# Reading substitutions in a methyltransferase minibinder

The target is a site-specific, adenine-specific DNA methyltransferase from Paenibacillaceae, possibly one domain of it.

Target sequence: MTSVRRVSSLDLNNSHPHSVISYIGGKSQLIPNIVPIITYAANTYGLSKYYELCGGGARMLLNMPVTLFEHRVYNDLDLGLCKLFACLGDKRYLYDLMALLEDLGCSEEVFLQAKHAREFETRMLARGRVECELDRVLAAAYTFILAMQSRAADMNTFDNNRVRDRKRLRSYFKRVHQLDRFFPTLKDVEITHGDCLELLDWVGSRGDSFAYIDPPYIPDSMVNENHYGERSWVLEDHVNLVNKLLFTNMKVALSGYDNDCYDRLIKAGWQRLYLKNVHVSSSASGRRKQEYIWINFPIPYSLIEEVSLIDYIEY

Starting binder, 67 residues: MPYYPGAKDGNAVPIRFSVEKVFYYALRKGNRATLYEEKDGEKKLLSSEKVPPTYKSIFEFLEKYFE

The predicted pose of the binder on its target:
Amino acid sequence: MTSVRRVSSLDLNNSHPHSVISYIGGKSQLIPNIVPIITYAANTYGLSKYYELCGGGARMLLNMPVTLFEHRVYNDLDLGLCKLFACLGDKRYLYDLMALLEDLGCSEEVFLQAKHAREFETRMLARGRVECELDRVLAAAYTFILAMQSRAADMNTFDNNRVRDRKRLRSYFKRVHQLDRFFPTLKDVEITHGDCLELLDWVGSRGDSFAYIDPPYIPDSMVNENHYGERSWVLEDHVNLVNKLLFTNMKVALSGYDNDCYDRLIKAGWQRLYLKNVHVSSSASGRRKQEYIWINFPIPYSLIEEVSLIDYIEY
Amino acid sequence: MPYYPGAKDGNAVPIRFSVEKVFYYALRKGNRATLYEEKDGEKKLLSSEKVPPTYKSIFEFLEKYFE
């Protein structure tokens, strides 16, 4: 590190979003749309605290100025993700994690070791009375391996192209060797492990806080009885979220695909923004659904033009 | 120093974990899985069994032990 910056060691003017891992449901394409909205709210309302309630790949946290909020919280239900981001923000474990990842390498054997290790932890915890945890550095390494060595970041299926393509293999180790670049951003982030709806109950009355919420969903290609950390929501979960959001004192940005239960937010005075620059790609099932964001605070028209397609749907 | 030195160099990956605040160290070498309790830097042998030489077998061994 050749210079010290109060914003971040990461170059926030880079058009390519910063990320630690690939993550299913990640919102990297939406960072140029969402981070300006978060920034506006923080400055306009003098907010001091930020919550990434369904943290995942930590997309917004990694791409905002570290000085924007006095306190930043990453929360996720996946203990392995929590341990990964905690290790990256802690010099006691950061270099042990990087060394372990280098030594483990990239192979189907290592991927399956990681998969079986997380399955073991899950089965032990499911026995109800047994508090069982993998060592934090080991759990962090295996979580990174599952995310980065899997097909489409599904954490389930080893991607043979990682080892058969020299450029992809080299890119994997380049990522491992650069993991310490995230320390300045993550060192002051509080990591919590829990249900985002429960955390919202605990903090939802705070008037000094911003919450970004990207709830889990069921992707078309993802149903697996053995999938560690399966956290897809059903309609009832979305209804519960809406019930809590109707009474929150936080400033909130909720991202996701349209859901009829979110119409209640609109009736309560929330705005829905049609996010621009979202790439619509075809899949086996056809077009992907359009991404939206719901916010409970007004923004100036110039910001809407910057981050949104004005309420217009084209076929 | 790496917490898991030599993981790639022909040693089985040591599995460190805790159950109810008790710390354990387990590893597989070839056809033998071994479990230790780890306390104050010392390892006390708890179990050692023949297992298939697969990446899955150590976890099956551990699940059996904690059954």

The binder's first strand pairs with target residues E131 to D135, and its helix lies against target H116 to M124. Binder loops reach the target's L100, L138, E109 and L112. All structures and outcomes here come from computation, not experiment.

Each mutant is compared with the reference, the best design so far.

## Y3R/E67I

Binder loop residue Y3 hydrogen-bonds to target D135, while the terminal E67 grazes target R127. What does Y3R/E67I do to affinity?

Prediction: It raises it greatly, and this mutant becomes the reference.

R3 forms salt bridges with target D96 and D135 and touches Y93 and V137. I67 meets target M124, R127 and G128. Charge pairing and nonpolar contact may both help, but their shares cannot be separated.

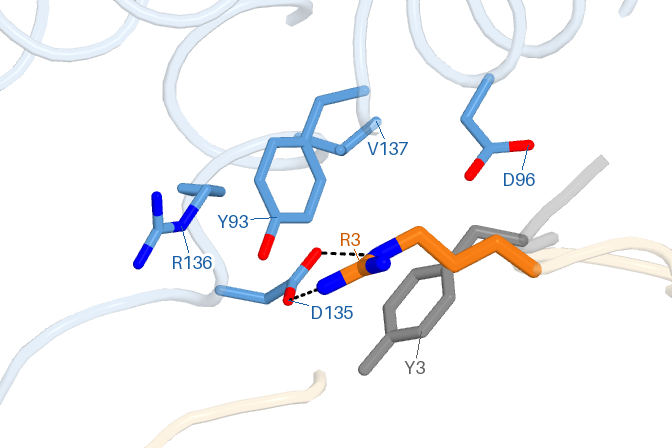
Y3R near target Y93, D96, D135 and V137, with the old side chain gray, the new one orange and target residues blue. These views use one predicted model apiece and draw its polar contacts as dashes; the text follows the consensus of the predictions, so the two can differ.

## Y55P

In the reference, binder Y55 sits just before the helix, touching target E109 and Q113. What happens to binding with Y55P?

Prediction: Binding probably improves, so P55 is carried forward.

P55 keeps these contacts and adds target L112. Proline's compact ring may fit snugly while stiffening the approach to the helix.

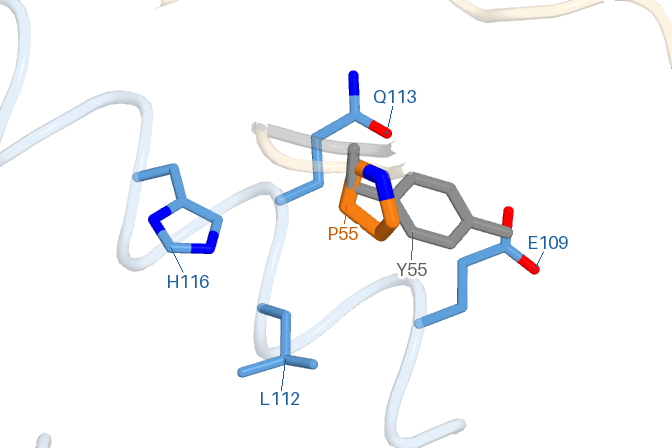
Y55P with target E109, L112, Q113 and H116.

## P14Q

Binder P14, in the first strand, only brushes target L138. Does P14Q undermine what the reference does well?

Prediction: No, it builds on it, and Q14 joins the reference.

Q14 is just as peripheral, but binder A7 now touches target L104 in place of V13, and binder D9 gains a backbone hydrogen bond with target D103. Removing proline may let the preceding loop settle differently.

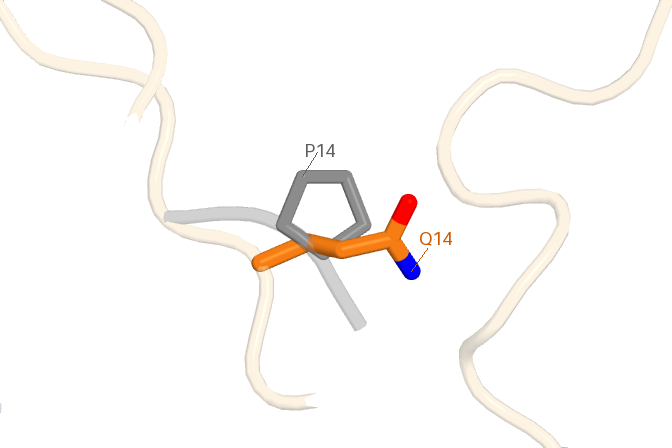
P14Q, with no target residue near enough to draw.

## F17M/I67K

Binder strand residue F17 rests on target F120 and L134, and I67 now only skims target R127. How does F17M/I67K affect affinity?

Prediction: It reduces it sharply.

M17 touches target F120 and C132 to L134, K67 grazes M124 and R129, and binder R3 loses its D135 salt bridge. Losing the aromatic ring or placing lysine near target arginines could be responsible.

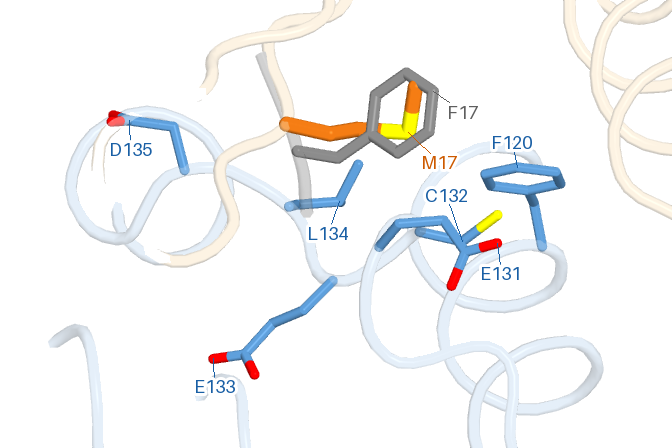
F17M with target F120 and E131 to D135.

## R3F

Binder R3 bridges target D96 and D135 and touches Y93 and V137. What becomes of binding with R3F?

Prediction: Binding probably deteriorates badly.

F3 retains only a glancing contact with D135. As with the original tyrosine, an uncharged ring cannot form salt bridges, which suggests that this acidic patch favors positive charge.

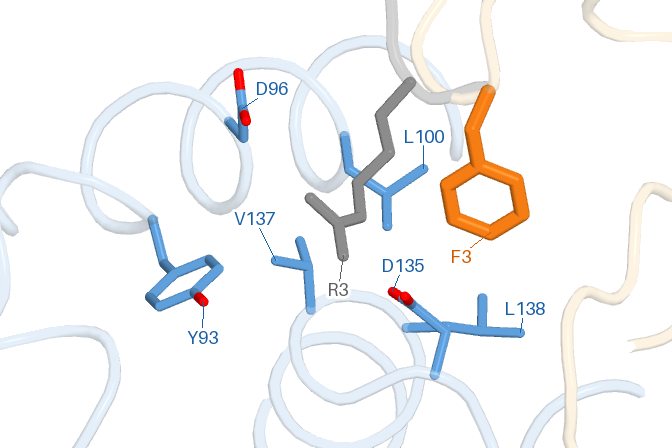
R3F with target Y93, D96, L100, D135, V137 and L138.

## D9S

Binder loop residue D9 makes a backbone hydrogen bond with target D103. Does D9S undercut the reference?

Prediction: No, it roughly keeps pace, and the reference retains D9.

S9 makes the same bond. Since that bond uses only backbone atoms, the side chain probably matters little in this exchange.

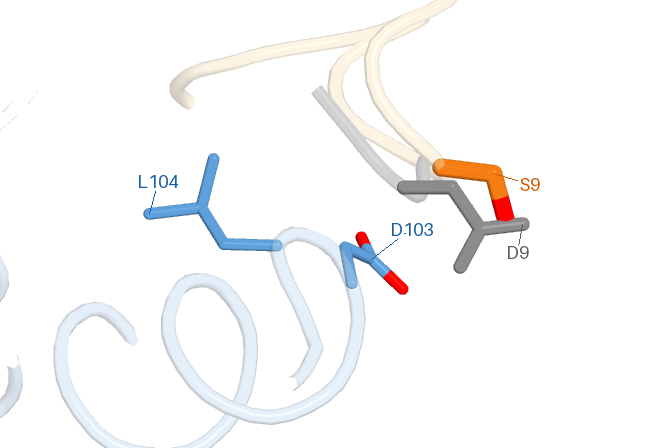
D9S with target D103 and L104.

## R16S/E20Y

Binder R16 pairs backbone to backbone with target D135. Just beyond the strand, binder E20 does likewise with target E131 and touches V130. What does R16S/E20Y do to affinity?

Prediction: It reduces it.

S16 preserves its pairing. Y20 hydrogen-bonds to the backbone of target R129 and E131 but lacks the backbone-to-backbone bond, and binder R3 loses its D135 salt bridge. The strand's anchoring may suffer, though neither substitution can be singled out.

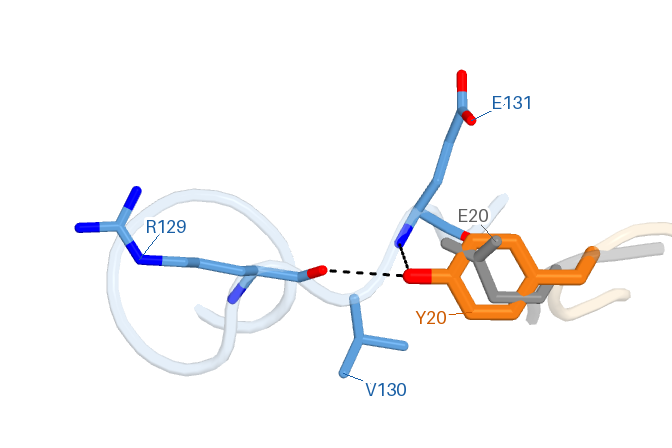
E20Y with target R129, V130 and E131.

## P55L

Binder P55 nestles against target E109, L112 and Q113. How does binding respond to P55L?

Prediction: Binding probably deteriorates severely.

L55 touches the same residues, so local contacts do not explain the drop. With tyrosine also ranking below proline, backbone shape may matter more here than hydrophobic bulk.

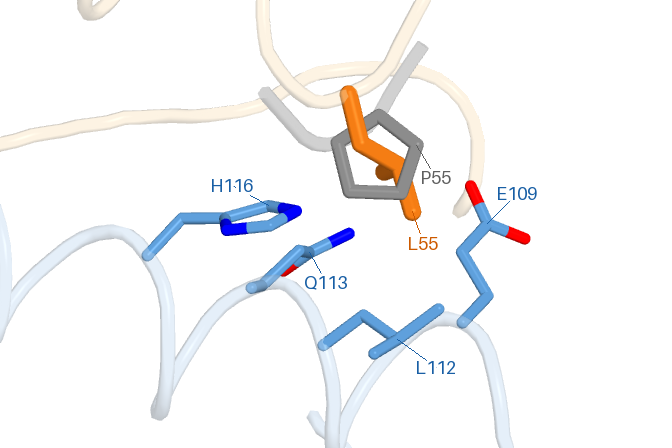
P55L with target E109, L112, Q113 and H116.

## K56S

Binder K56, early in the helix, lies against target H116. Does K56S weaken the reference's hold?

Prediction: Yes, considerably.

S56 still touches H116, while distant contacts slip, including binder R3's with target Y93 and V137. Lysine's length or charge may help seat the binder, but the contacts leave the cause unclear.

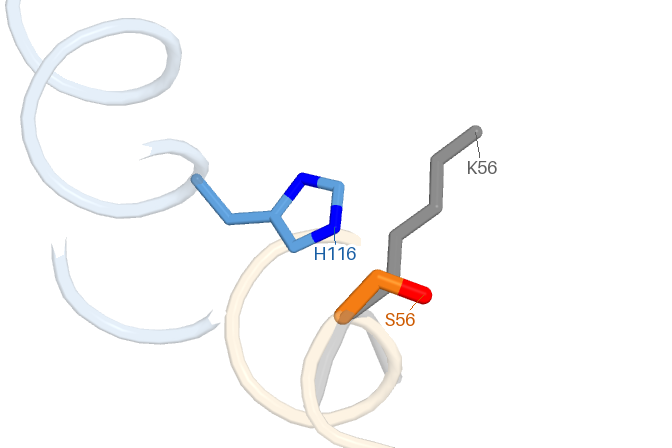
K56S with target H116.

## F17M

Binder F17 contacts target F120 and L134. What does F17M alone do to affinity?

Prediction: It reduces it greatly.

M17 has no persistent target contact here, unlike in the double mutant. Both fare poorly, suggesting that flexible methionine cannot replace a rigid ring between the target's helix and strand.

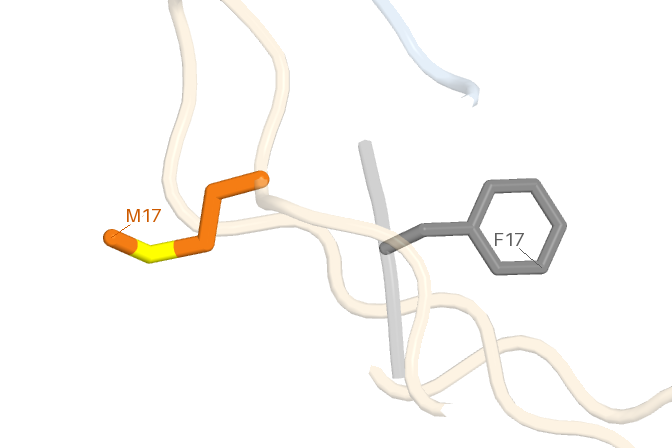
F17M, with the old binder overlaid on the new pose and no target residue close enough to draw.

## F59L

Binder helix residue F59 covers target H116, A117 and F120. What happens to binding with F59L?

Prediction: Binding probably deteriorates drastically.

The mutant cannot be placed reliably on the target, so its contacts are unknown. Leucine may be too small, or the wrong shape, for this largely aromatic surface.

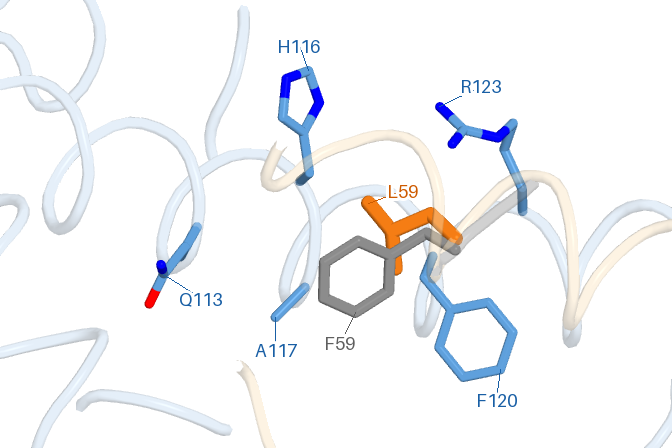
F59L overlaid on the earlier design's pose, with target Q113, H116, A117, F120 and R123.

## E42K/P55F

Binder E42, in the fourth strand, makes no lasting target contact, whereas P55 meets target E109, L112 and Q113. Does E42K/P55F undermine the reference?

Prediction: Yes, it undermines it heavily.

K42 also stays clear of the target, and F55 touches only E109. The result fits a preference for proline at 55, although the charge reversal could contribute.

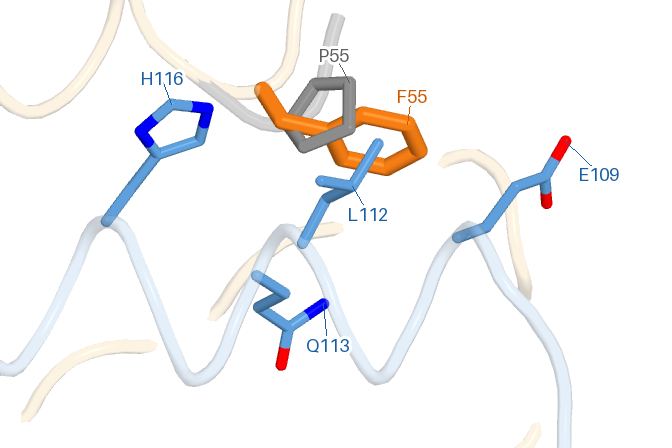
P55F with target E109, L112, Q113 and H116.

## E20G

Binder E20 touches target V130 and hydrogen-bonds to the backbone of E131. How does E20G change affinity?

Prediction: It reduces it steeply.

G20 makes no stable contact, even through its backbone. Glycine's flexibility may fray the end of the strand pairing, which the tyrosine mutant also altered.

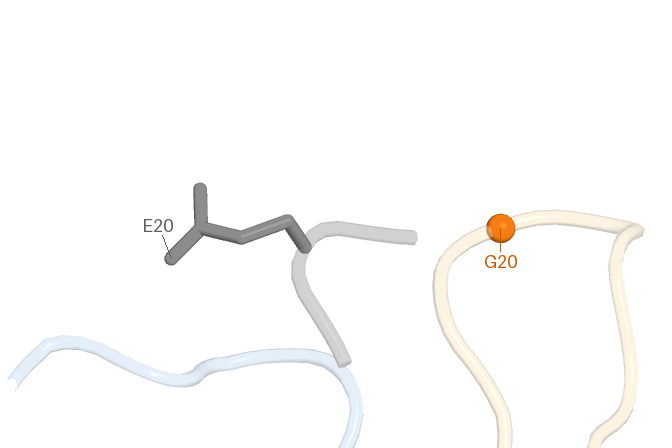
E20G, with the old binder overlaid on the new pose and no target residue within drawing range.

## G10N

The backbone of binder loop residue G10 hydrogen-bonds to target Q113. How does binding fare with G10N?

Prediction: Binding probably deteriorates a great deal.

N10 loses steady contact with the target, and binder R3 loses its packing against target Y93, D96 and V137. The loop may need glycine's small size or backbone freedom.

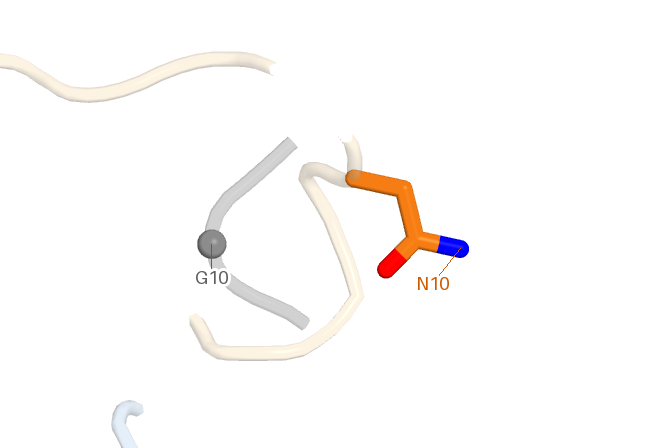
G10N, with the old binder overlaid on the new pose and no target residue near enough to show.

## L62F/E63Q

Binder helix residues L62 and E63 both touch target F120, and E63 forms a salt bridge with target R123. Does L62F/E63Q compromise the reference?

Prediction: Yes, severely.

No dependable bound arrangement emerges. A larger ring might crowd F120, and neutral glutamine cannot form the salt bridge, but neither substitution is tested alone.

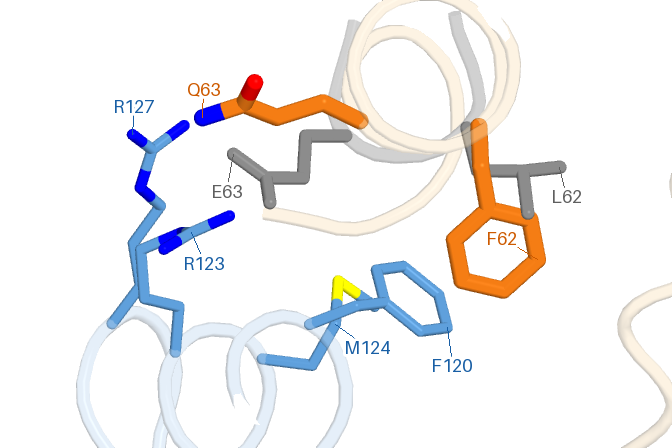
L62F/E63Q overlaid on the earlier design's pose, with target F120, R123, M124 and R127.

## The final design

The best design carries Y3R/P14Q/Y55P/E67I. It is predicted to bind far better than the start, with a confidently modelled interface that also includes a salt bridge from binder R28 to target E109.

Final sequence: MPRYPGAKDGNAVQIRFSVEKVFYYALRKGNRATLYEEKDGEKKLLSSEKVPPTPKSIFEFLEKYFI

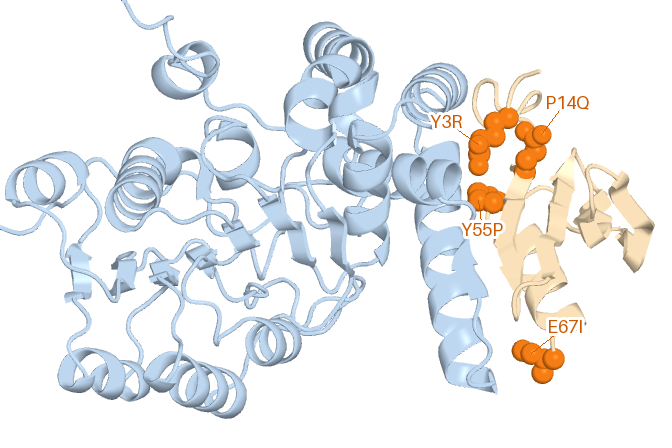
The final complex, with the target pale blue, the binder pale orange and changed side chains as orange spheres.

## What this target wants

The predictions favor arginine at binder position 3, facing target D96 and D135, and phenylalanines at 17 and 59 against target F120. They also favor an intact strand pairing from binder 16 to 20, with glutamate at its end.

Backbone shape appears important too, with glycine preferred at binder 10, glutamine over proline at 14, and proline at 55. Along the helix, the models favor K56 against target H116 and, as a pair, L62 and E63 by target F120 and R123. Position 9 accepts aspartate or serine, while the value of I67 alone remains unresolved.

On this computed evidence, avoid uncharged rings at 3, nonaromatic replacements at 17 or 59, bulky side chains at 55, serine at 56, asparagine at 10 and glycine at 20.